The target is the SlyX homolog protein from Gammaproteobacteria.

Target sequence: MTEDRFIDLETRLAYQDESIRSLSDTLARQQKRIDQLESLVRQLLDRVKSMNEPVYKGTPADEIPPHY

Starting binder sequence: SDEEELKELVKEIIEILIKIIKILEKTAAKLIELYKNLIKKDKKLRKQIKRLLKSIIVDIELAKEFKDLADELKEEIEEVIEDKDELKEEFDNA

In silico complex, binder last:
């Protein structure tokens, strides 16, 4: 094994290790973005439901006559 | 109108989810290529790549589910906008 072959192999191994770290970091960033977007989508769903419902019922027994 | 602003926000969320899915698919492709070309026959490294690929598959499915939900939300907002426009047109034409 020549010295040049040894240096080339070590360089390629280091590149592969760094590539895995970089790809793992990318995945972690996207997982965090997905979690943040889930929270936002759920908030928006609630707001759209409010636009479509005319009255939010409290309890069935709370039929109150006109204010006296 | 508040509904138009909400619609634009939902459209932006959809665009972000599409970009996330593309990034995840690209990351998976790079991991698969790295797995095929590994110089080192290290069981730990191969196991780590497999674990990352499994995690990516889950994340892609989640992002697609949220995109589908956001698409439905956009349609509901569009229906509200359309209903308000119809009601206004009926009032103006009376």
């Amino acid at each position: 094994m020549t010295e040049d072959r040894f240096i080339d192999l070590e360089t390629r191994l280091a590149y592969q290790d760094e590539s895995i770290r970089s790809l793992s970091d990318t995945l972690a960033r996207q997982q965090k973005r997905i979690d943040q977007l889930e929270s936002l989508v759920r908030q928006l769903l609630d707001r759209v439901k409010s636009m479509n419902e005319p009255v939010y019922k409290g309890t069935p027994a709370d039929e109150i006559p006109p204010h006296y | 109108s508040d509904e138009e602003e909400l619609k634009e926000l939902v459209k932006e969320i959809i665009e972000i989810l599409i970009k996330i899915i593309k990034i995840l698919e690209k990351t998976a492709a790079k991991l698969i290529e790295l797995y095929k070309n590994l110089i080192k026959k290290d069981k730990k490294l191969r196991k780590q790549i497999k674990r990352l690929l499994k995690s990516i598959i889950v994340d892609i499915e989640l992002a697609k589910e949220f995109k589908d939900l956001a698409d439905e939300l956009k349609e509901e907002i569009e229906e509200v906008i359309e209903d308000k426009d119809e009601l206004k047109e009926e009032f103006d034409n009376a």

All structures and binding outcomes described here come from computational prediction, not from measurement.

The first variant puts lysine in place of Leu45, in the binder's second helix, and predicted affinity increases greatly. The leucine packs against the target's Ile20. Lysine keeps that contact and adds a salt bridge to the target's Asp17, probably because its long aliphatic stem can cover a hydrophobic residue while its charged tip reaches an acid. The binder's Ile39, in the loop, loses several contacts, while its Leu6 and Ala63 pick up the target's Met51 and Ile34, respectively. This variant becomes the running best.

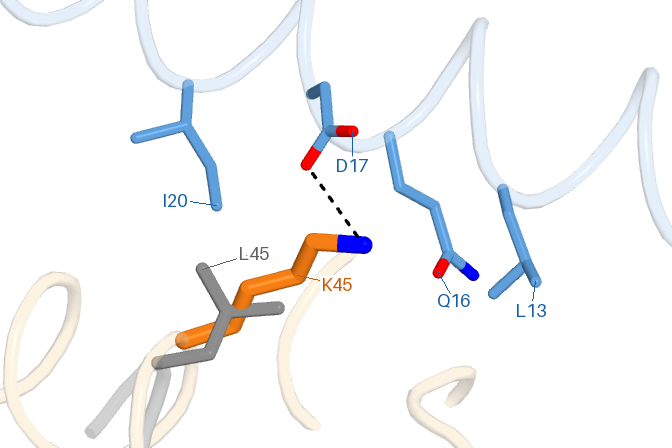
Lysine in place of Leu45 near the target's Leu13, Gln16, Asp17 and Ile20, with the old side chain gray, the new one orange and target residues blue. The close-ups each come from a single predicted structure, whose polar contacts are dashed; some don't hold up in repeat predictions, and the text doesn't count them.

Glycine in place of Thr27, together with tryptophan in place of Asp59, is strongly disfavored by the calculation. In the first helix, glycine leaves little of the threonine's contact with the target's Leu23. In the second, tryptophan adds packing on the target's Leu27 but gives up the aspartate's hydrogen bond to Gln31, and the binder's Ser55 loses its bond to that glutamine too. Lost polar pairing and a more flexible helix are both plausible costs, but their shares cannot be separated. Neither mutation is kept.

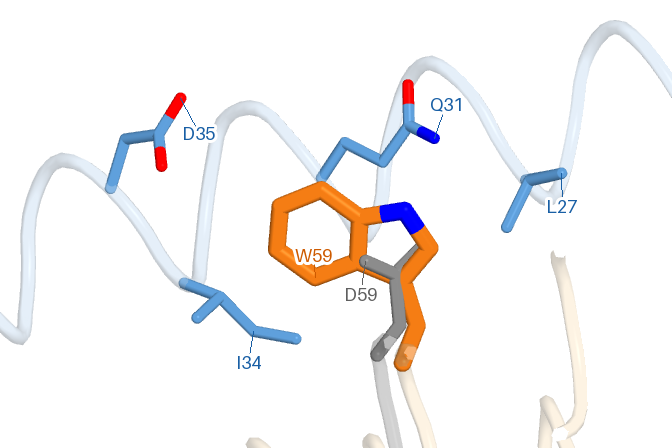
Tryptophan in place of Asp59, with the target's Leu27, Gln31, Ile34 and Asp35.

With tyrosine in place of Glu3, predicted affinity is essentially unchanged. Both side chains rest on the target's Met51, at one end of the interface. An aromatic ring can pair well with methionine, but here it finds no additional partner, and the running best keeps its glutamate.

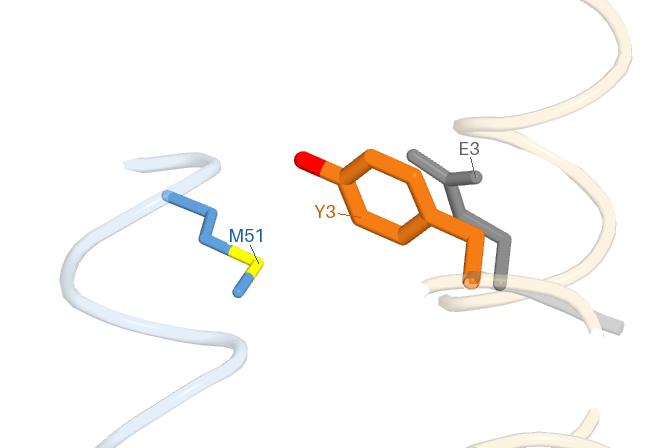
Tyrosine in place of Glu3, beside the target's Met51.

Alanine in place of Leu73 is predicted to stabilize the complex. From the second helix, the leucine touches the target's Leu44, Leu45 and Val48, whereas alanine reaches only Leu44. The binder's Val10, on the opposite helix, now also packs against Leu44. The smaller side chain may let the helices settle more comfortably around this part of the target, despite making less contact itself. The mutation joins Lys45 in the running best.

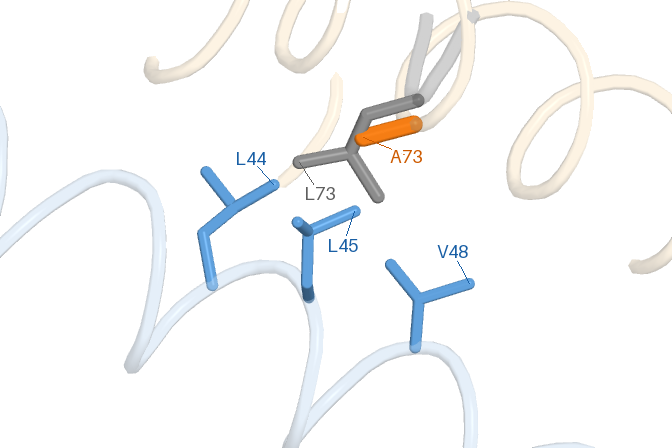
Alanine in place of Leu73, with the target's Leu44, Leu45 and Val48.

A variant with glutamate in place of Thr27 is expected to be a much weaker binder. Glutamate still meets the target's Leu23 and extends to Thr26, while the binder's Leu34 loses the target's Ser19. A likely cost is the negative charge brought up against a leucine, where the compact, neutral threonine offers a methyl group. Threonine stays.

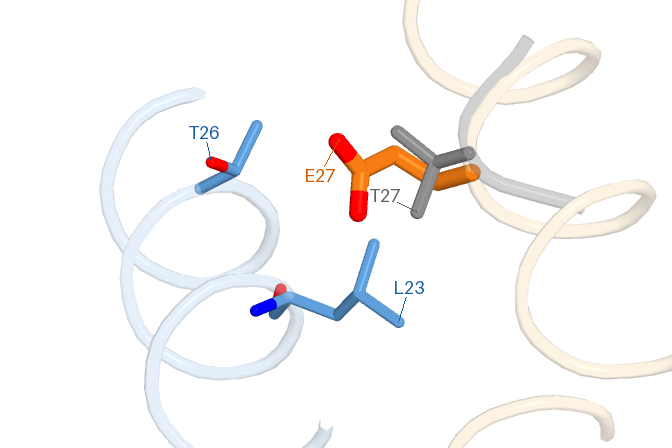
Glutamate in place of Thr27, with the target's Leu23 and Thr26.

Predicted affinity decreases sharply with phenylalanine in place of Leu34. Near the end of the first helix, this leucine fits against the target's Gln16, Ser19 and Ile20. The ring keeps Ser19 but trades the others for Leu23, and the binder's Lys45 loses its packing on the target's Gln16 and Asp17. The broad, rigid side chain seems to fit poorly enough to disturb its neighbors, and it is not adopted.

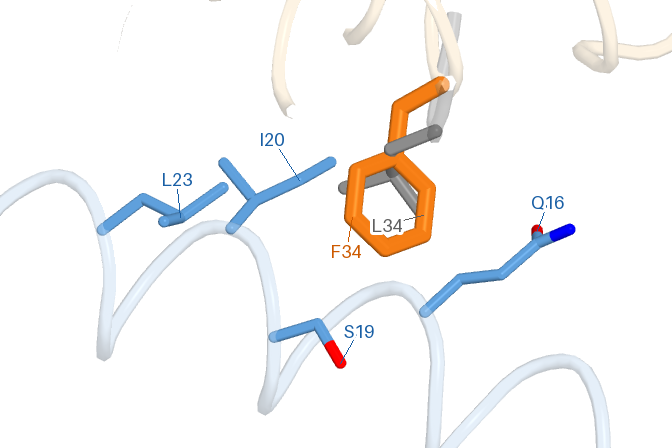
Phenylalanine in place of Leu34, with the target's Gln16, Ser19, Ile20 and Leu23.

Phenylalanine in place of Leu17, midway along the first helix, is neither favored nor disfavored by the calculation. The ring retains the leucine's contact with the target's Leu37 and adds Val41. However, the binder's Leu69 comes away from Val41, and other contacts along the second helix shift. There appears to be room for an aromatic here, but it mostly redistributes the packing. The running best is unchanged.

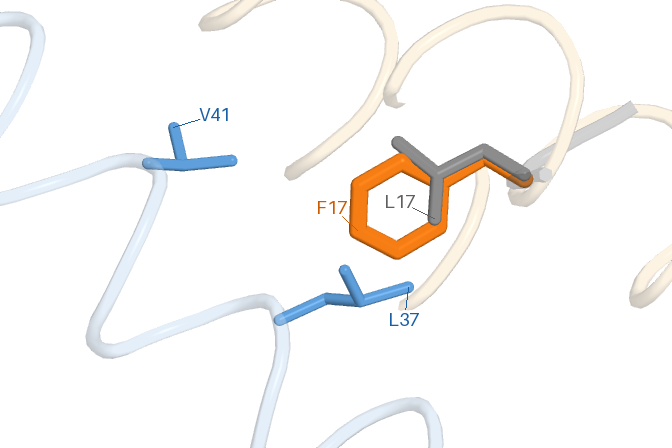
Phenylalanine in place of Leu17, with the target's Leu37 and Val41.

The combination of asparagine in place of Ile20 and leucine in place of Asp42 is predicted to impair binding severely. The model cannot place this variant reliably, so its contacts are unknown. In the running best, the binder's Ile20 lies against the target's Arg33 and Ile34, while Asp42, in the loop, only grazes the target's Leu13. A polar amide in the middle of the hydrophobic face is the more obvious suspect, but neither mutation is tested alone. Both are dropped.

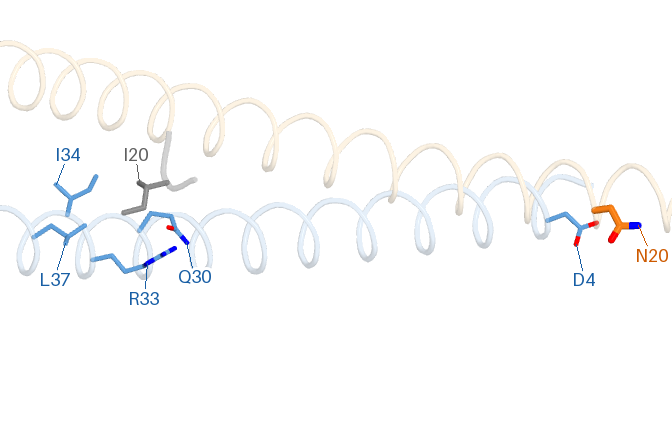
Asparagine in place of Ile20, with the variant laid onto the earlier design's pose and the target's Asp4, Gln30, Arg33, Ile34 and Leu37 drawn.

Valine in place of Leu24, paired with phenylalanine in place of Leu34, is predicted to destabilize the complex greatly. Again no trustworthy arrangement emerges. The binder's Leu24 normally packs on the target's Gln30, which the shorter valine might struggle to reach. Phenylalanine at position 34 already carries a large predicted penalty by itself, so the result says little about valine. Both leucines remain.

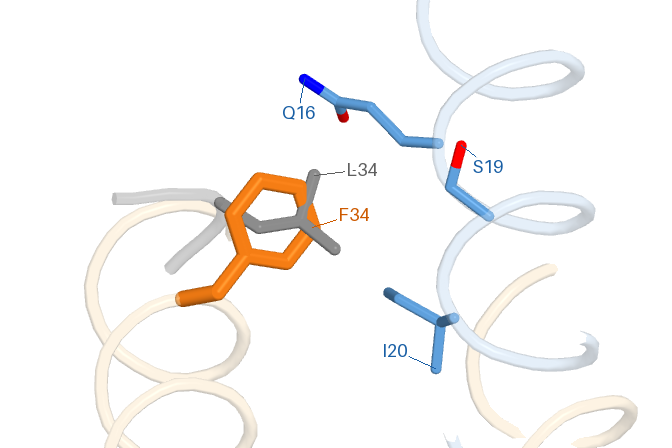
Phenylalanine in place of Leu34, with the target's Gln16, Ser19 and Ile20.

With glutamine in place of Leu38, in the binder's loop, predicted affinity decreases. Either residue only brushes the target's Gln16, so direct contact does not explain the result. Nearby, the binder's Ile39 gains the target's Arg12, but its Leu34 loses the target's Ile20 and its Lys45 loses Gln16. The leucine may help hold the turn that positions these residues, and it is retained.

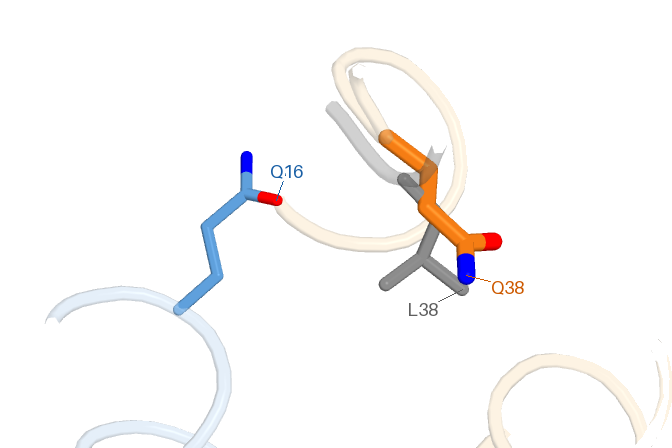
Glutamine in place of Leu38 near the target's Gln16, with the old binder laid onto the new pose.

The calculation strongly disfavors arginine in place of Leu52. This second-helix leucine packs against the target's Ser24. Arginine keeps that contact, forms a hydrogen bond to the serine and reaches the target's Leu27. Yet the binder's Lys45 no longer packs on the target's Gln16 and Asp17, and its Ser55 loses the hydrogen bond to Gln31. Accommodating the long, charged side chain apparently costs more than the new bond returns, so the mutation is set aside.

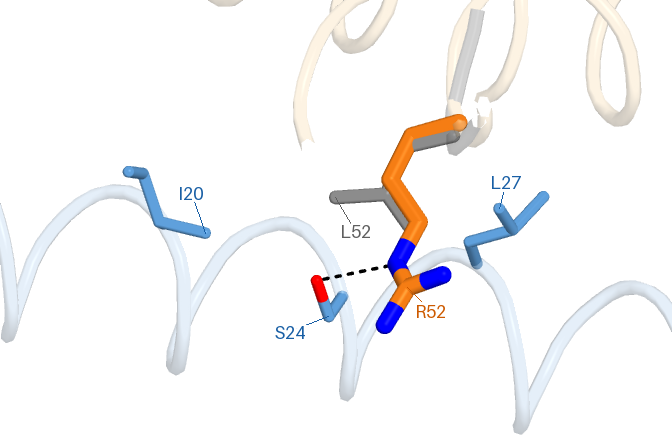
Arginine in place of Leu52, with the target's Ile20, Ser24 and Leu27.

Leucine in place of Ile49 is predicted to impair binding substantially. Both isomers pack against the target's Ile20, and the visible losses lie elsewhere on the second helix: Lys45 releases the target's Gln16, and Asp59 releases its Ile34. Moving the side-chain branch may alter how the helix sits, although the contacts do not fully account for so large an effect. The running best keeps isoleucine.

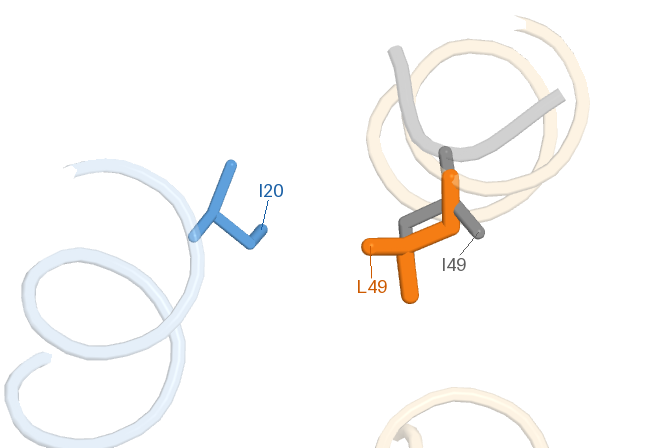
Leucine in place of Ile49, beside the target's Ile20.

Histidine in place of Asn37 leaves predicted affinity about where it is. At the end of the first helix, both residues make a backbone hydrogen bond with the target's Gln16. An interaction through the main chain can survive a side-chain swap, which probably explains the tolerance. The mutation is not carried forward.

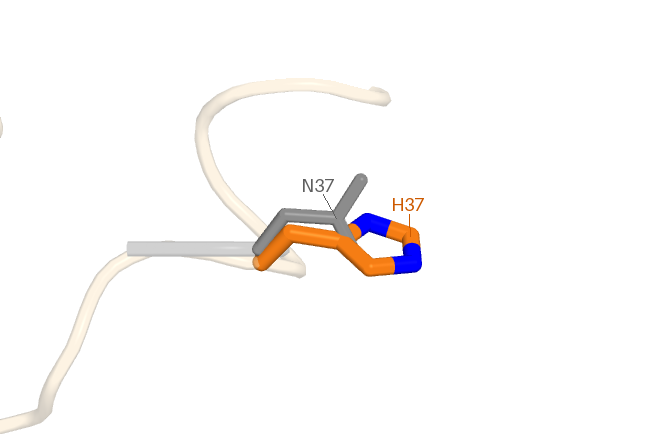
Histidine in place of Asn37, with the old binder laid onto the new pose and no target residue close enough to draw.

A variant carrying phenylalanine in place of Ile23 and alanine in place of Leu87 is expected to be a far weaker binder. The ring keeps the isoleucine's contact with the target's Gln30 and adds Thr26, but the binder's Ile16 and Ala63 lose the target's Leu37 and Ile34, respectively. Position 87 has no consistent target contact with either side chain. The ring could be displacing the helices, or the alanine could weaken the binder's own packing, and this variant cannot distinguish the two. Neither is kept.

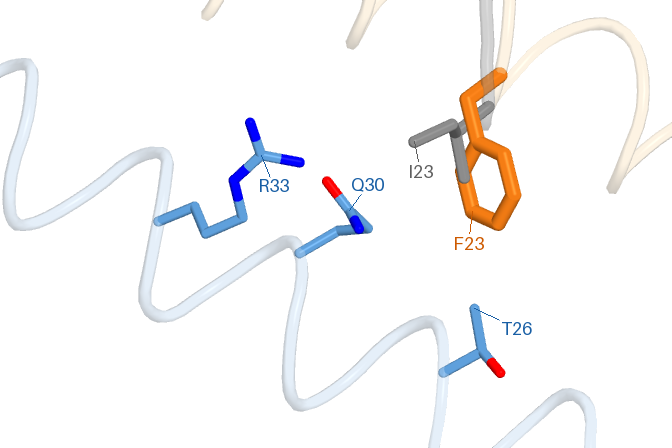
Phenylalanine in place of Ile23, with the target's Thr26, Gln30 and Arg33.

Valine in place of Leu52 brings a large decrease in predicted affinity. Where leucine rests against the target's Ser24, the shorter valine only skims Ser24 and Leu27. As with arginine here, the binder's Lys45 loses its packing on the target's Gln16 and Asp17. Since both a longer, charged residue and a shorter, hydrophobic one fare badly, leucine's particular size and shape probably help seat this stretch of helix. It stays in the running best.

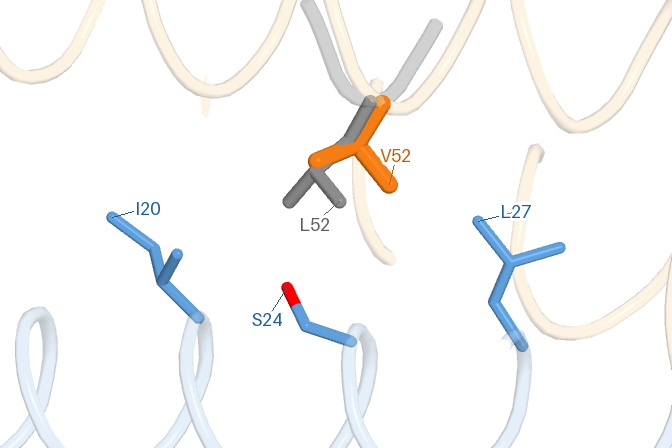
Valine in place of Leu52, with the target's Ile20, Ser24 and Leu27.

Phenylalanine in place of Leu9, together with tyrosine in place of Phe66, is predicted to improve binding. In the running best, the binder's Leu9 has no lasting contact with the target, whereas the larger ring reaches its Leu40 and Leu44. On the second helix, tyrosine preserves the contacts of Phe66 with the target's Ile34 and Glu38 and adds Val41. Both mutations extend the coverage of hydrophobic surface, a plausible source of the gain, though neither can be credited alone. Both enter the running best.

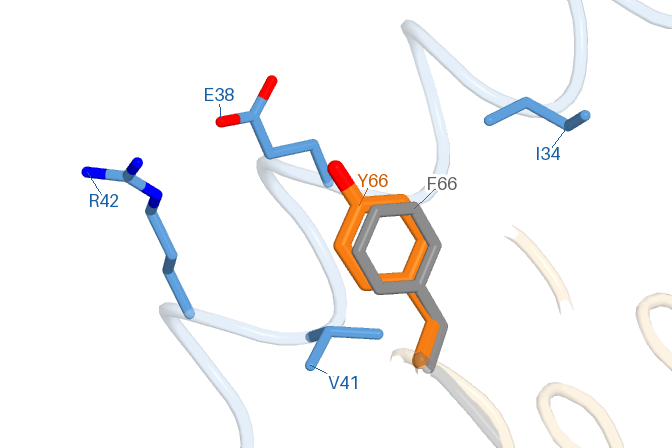
Tyrosine in place of Phe66, with the target's Ile34, Glu38, Val41 and Arg42.

The best design overall carries Phe9, Lys45, Tyr66 and Ala73. It is expected to be a much stronger binder than the starting design, and its interface is modelled with confidence.

Final binder sequence: SDEEELKEFVKEIIEILIKIIKILEKTAAKLIELYKNLIKKDKKKRKQIKRLLKSIIVDIELAKEYKDLADEAKEEIEEVIEDKDELKEEFDNA

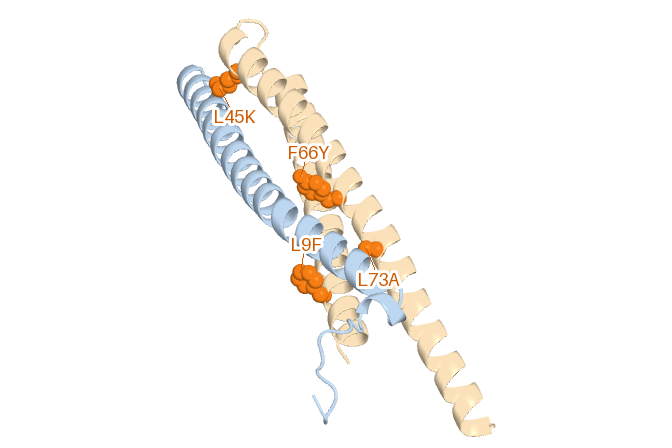
The whole final complex, with the target pale blue, the binder pale orange and the side chains that differ from the start as orange spheres.

Against this target, the predictions favor two helices laid along its long hydrophobic stripe, which runs through Ile20, Leu23, Leu27, Ile34, Leu37, Leu40, Val41, Leu44 and Val48. The binder covers it largely with aliphatic residues, including Ile13, Ile16, Leu17, Ile20, Leu31 and Ile56. The calculation is particular about the binder's Leu34, Ile49 and Leu52, where even other hydrophobic side chains are disfavored, and it prefers compact, neutral Thr27 and hydrophobic Leu38. Polar groups suit sites with a matching partner: Lys45 beside the target's Asp17, and Ser55 and Asp59 beside its Gln31. Toward the target's Leu40 to Leu44, the predictions favor a small residue at binder position 73 and, as a pair, aromatics at 9 and 66. Binder positions 3, 17 and 37 tolerate the swaps tried without predicted benefit. The models argue against charge at binder positions 27 and 52, an aromatic ring at 34, and mutations that gain a local contact while pulling Lys45 away from the target's Asp17 or breaking the hydrogen bonds to its Gln31.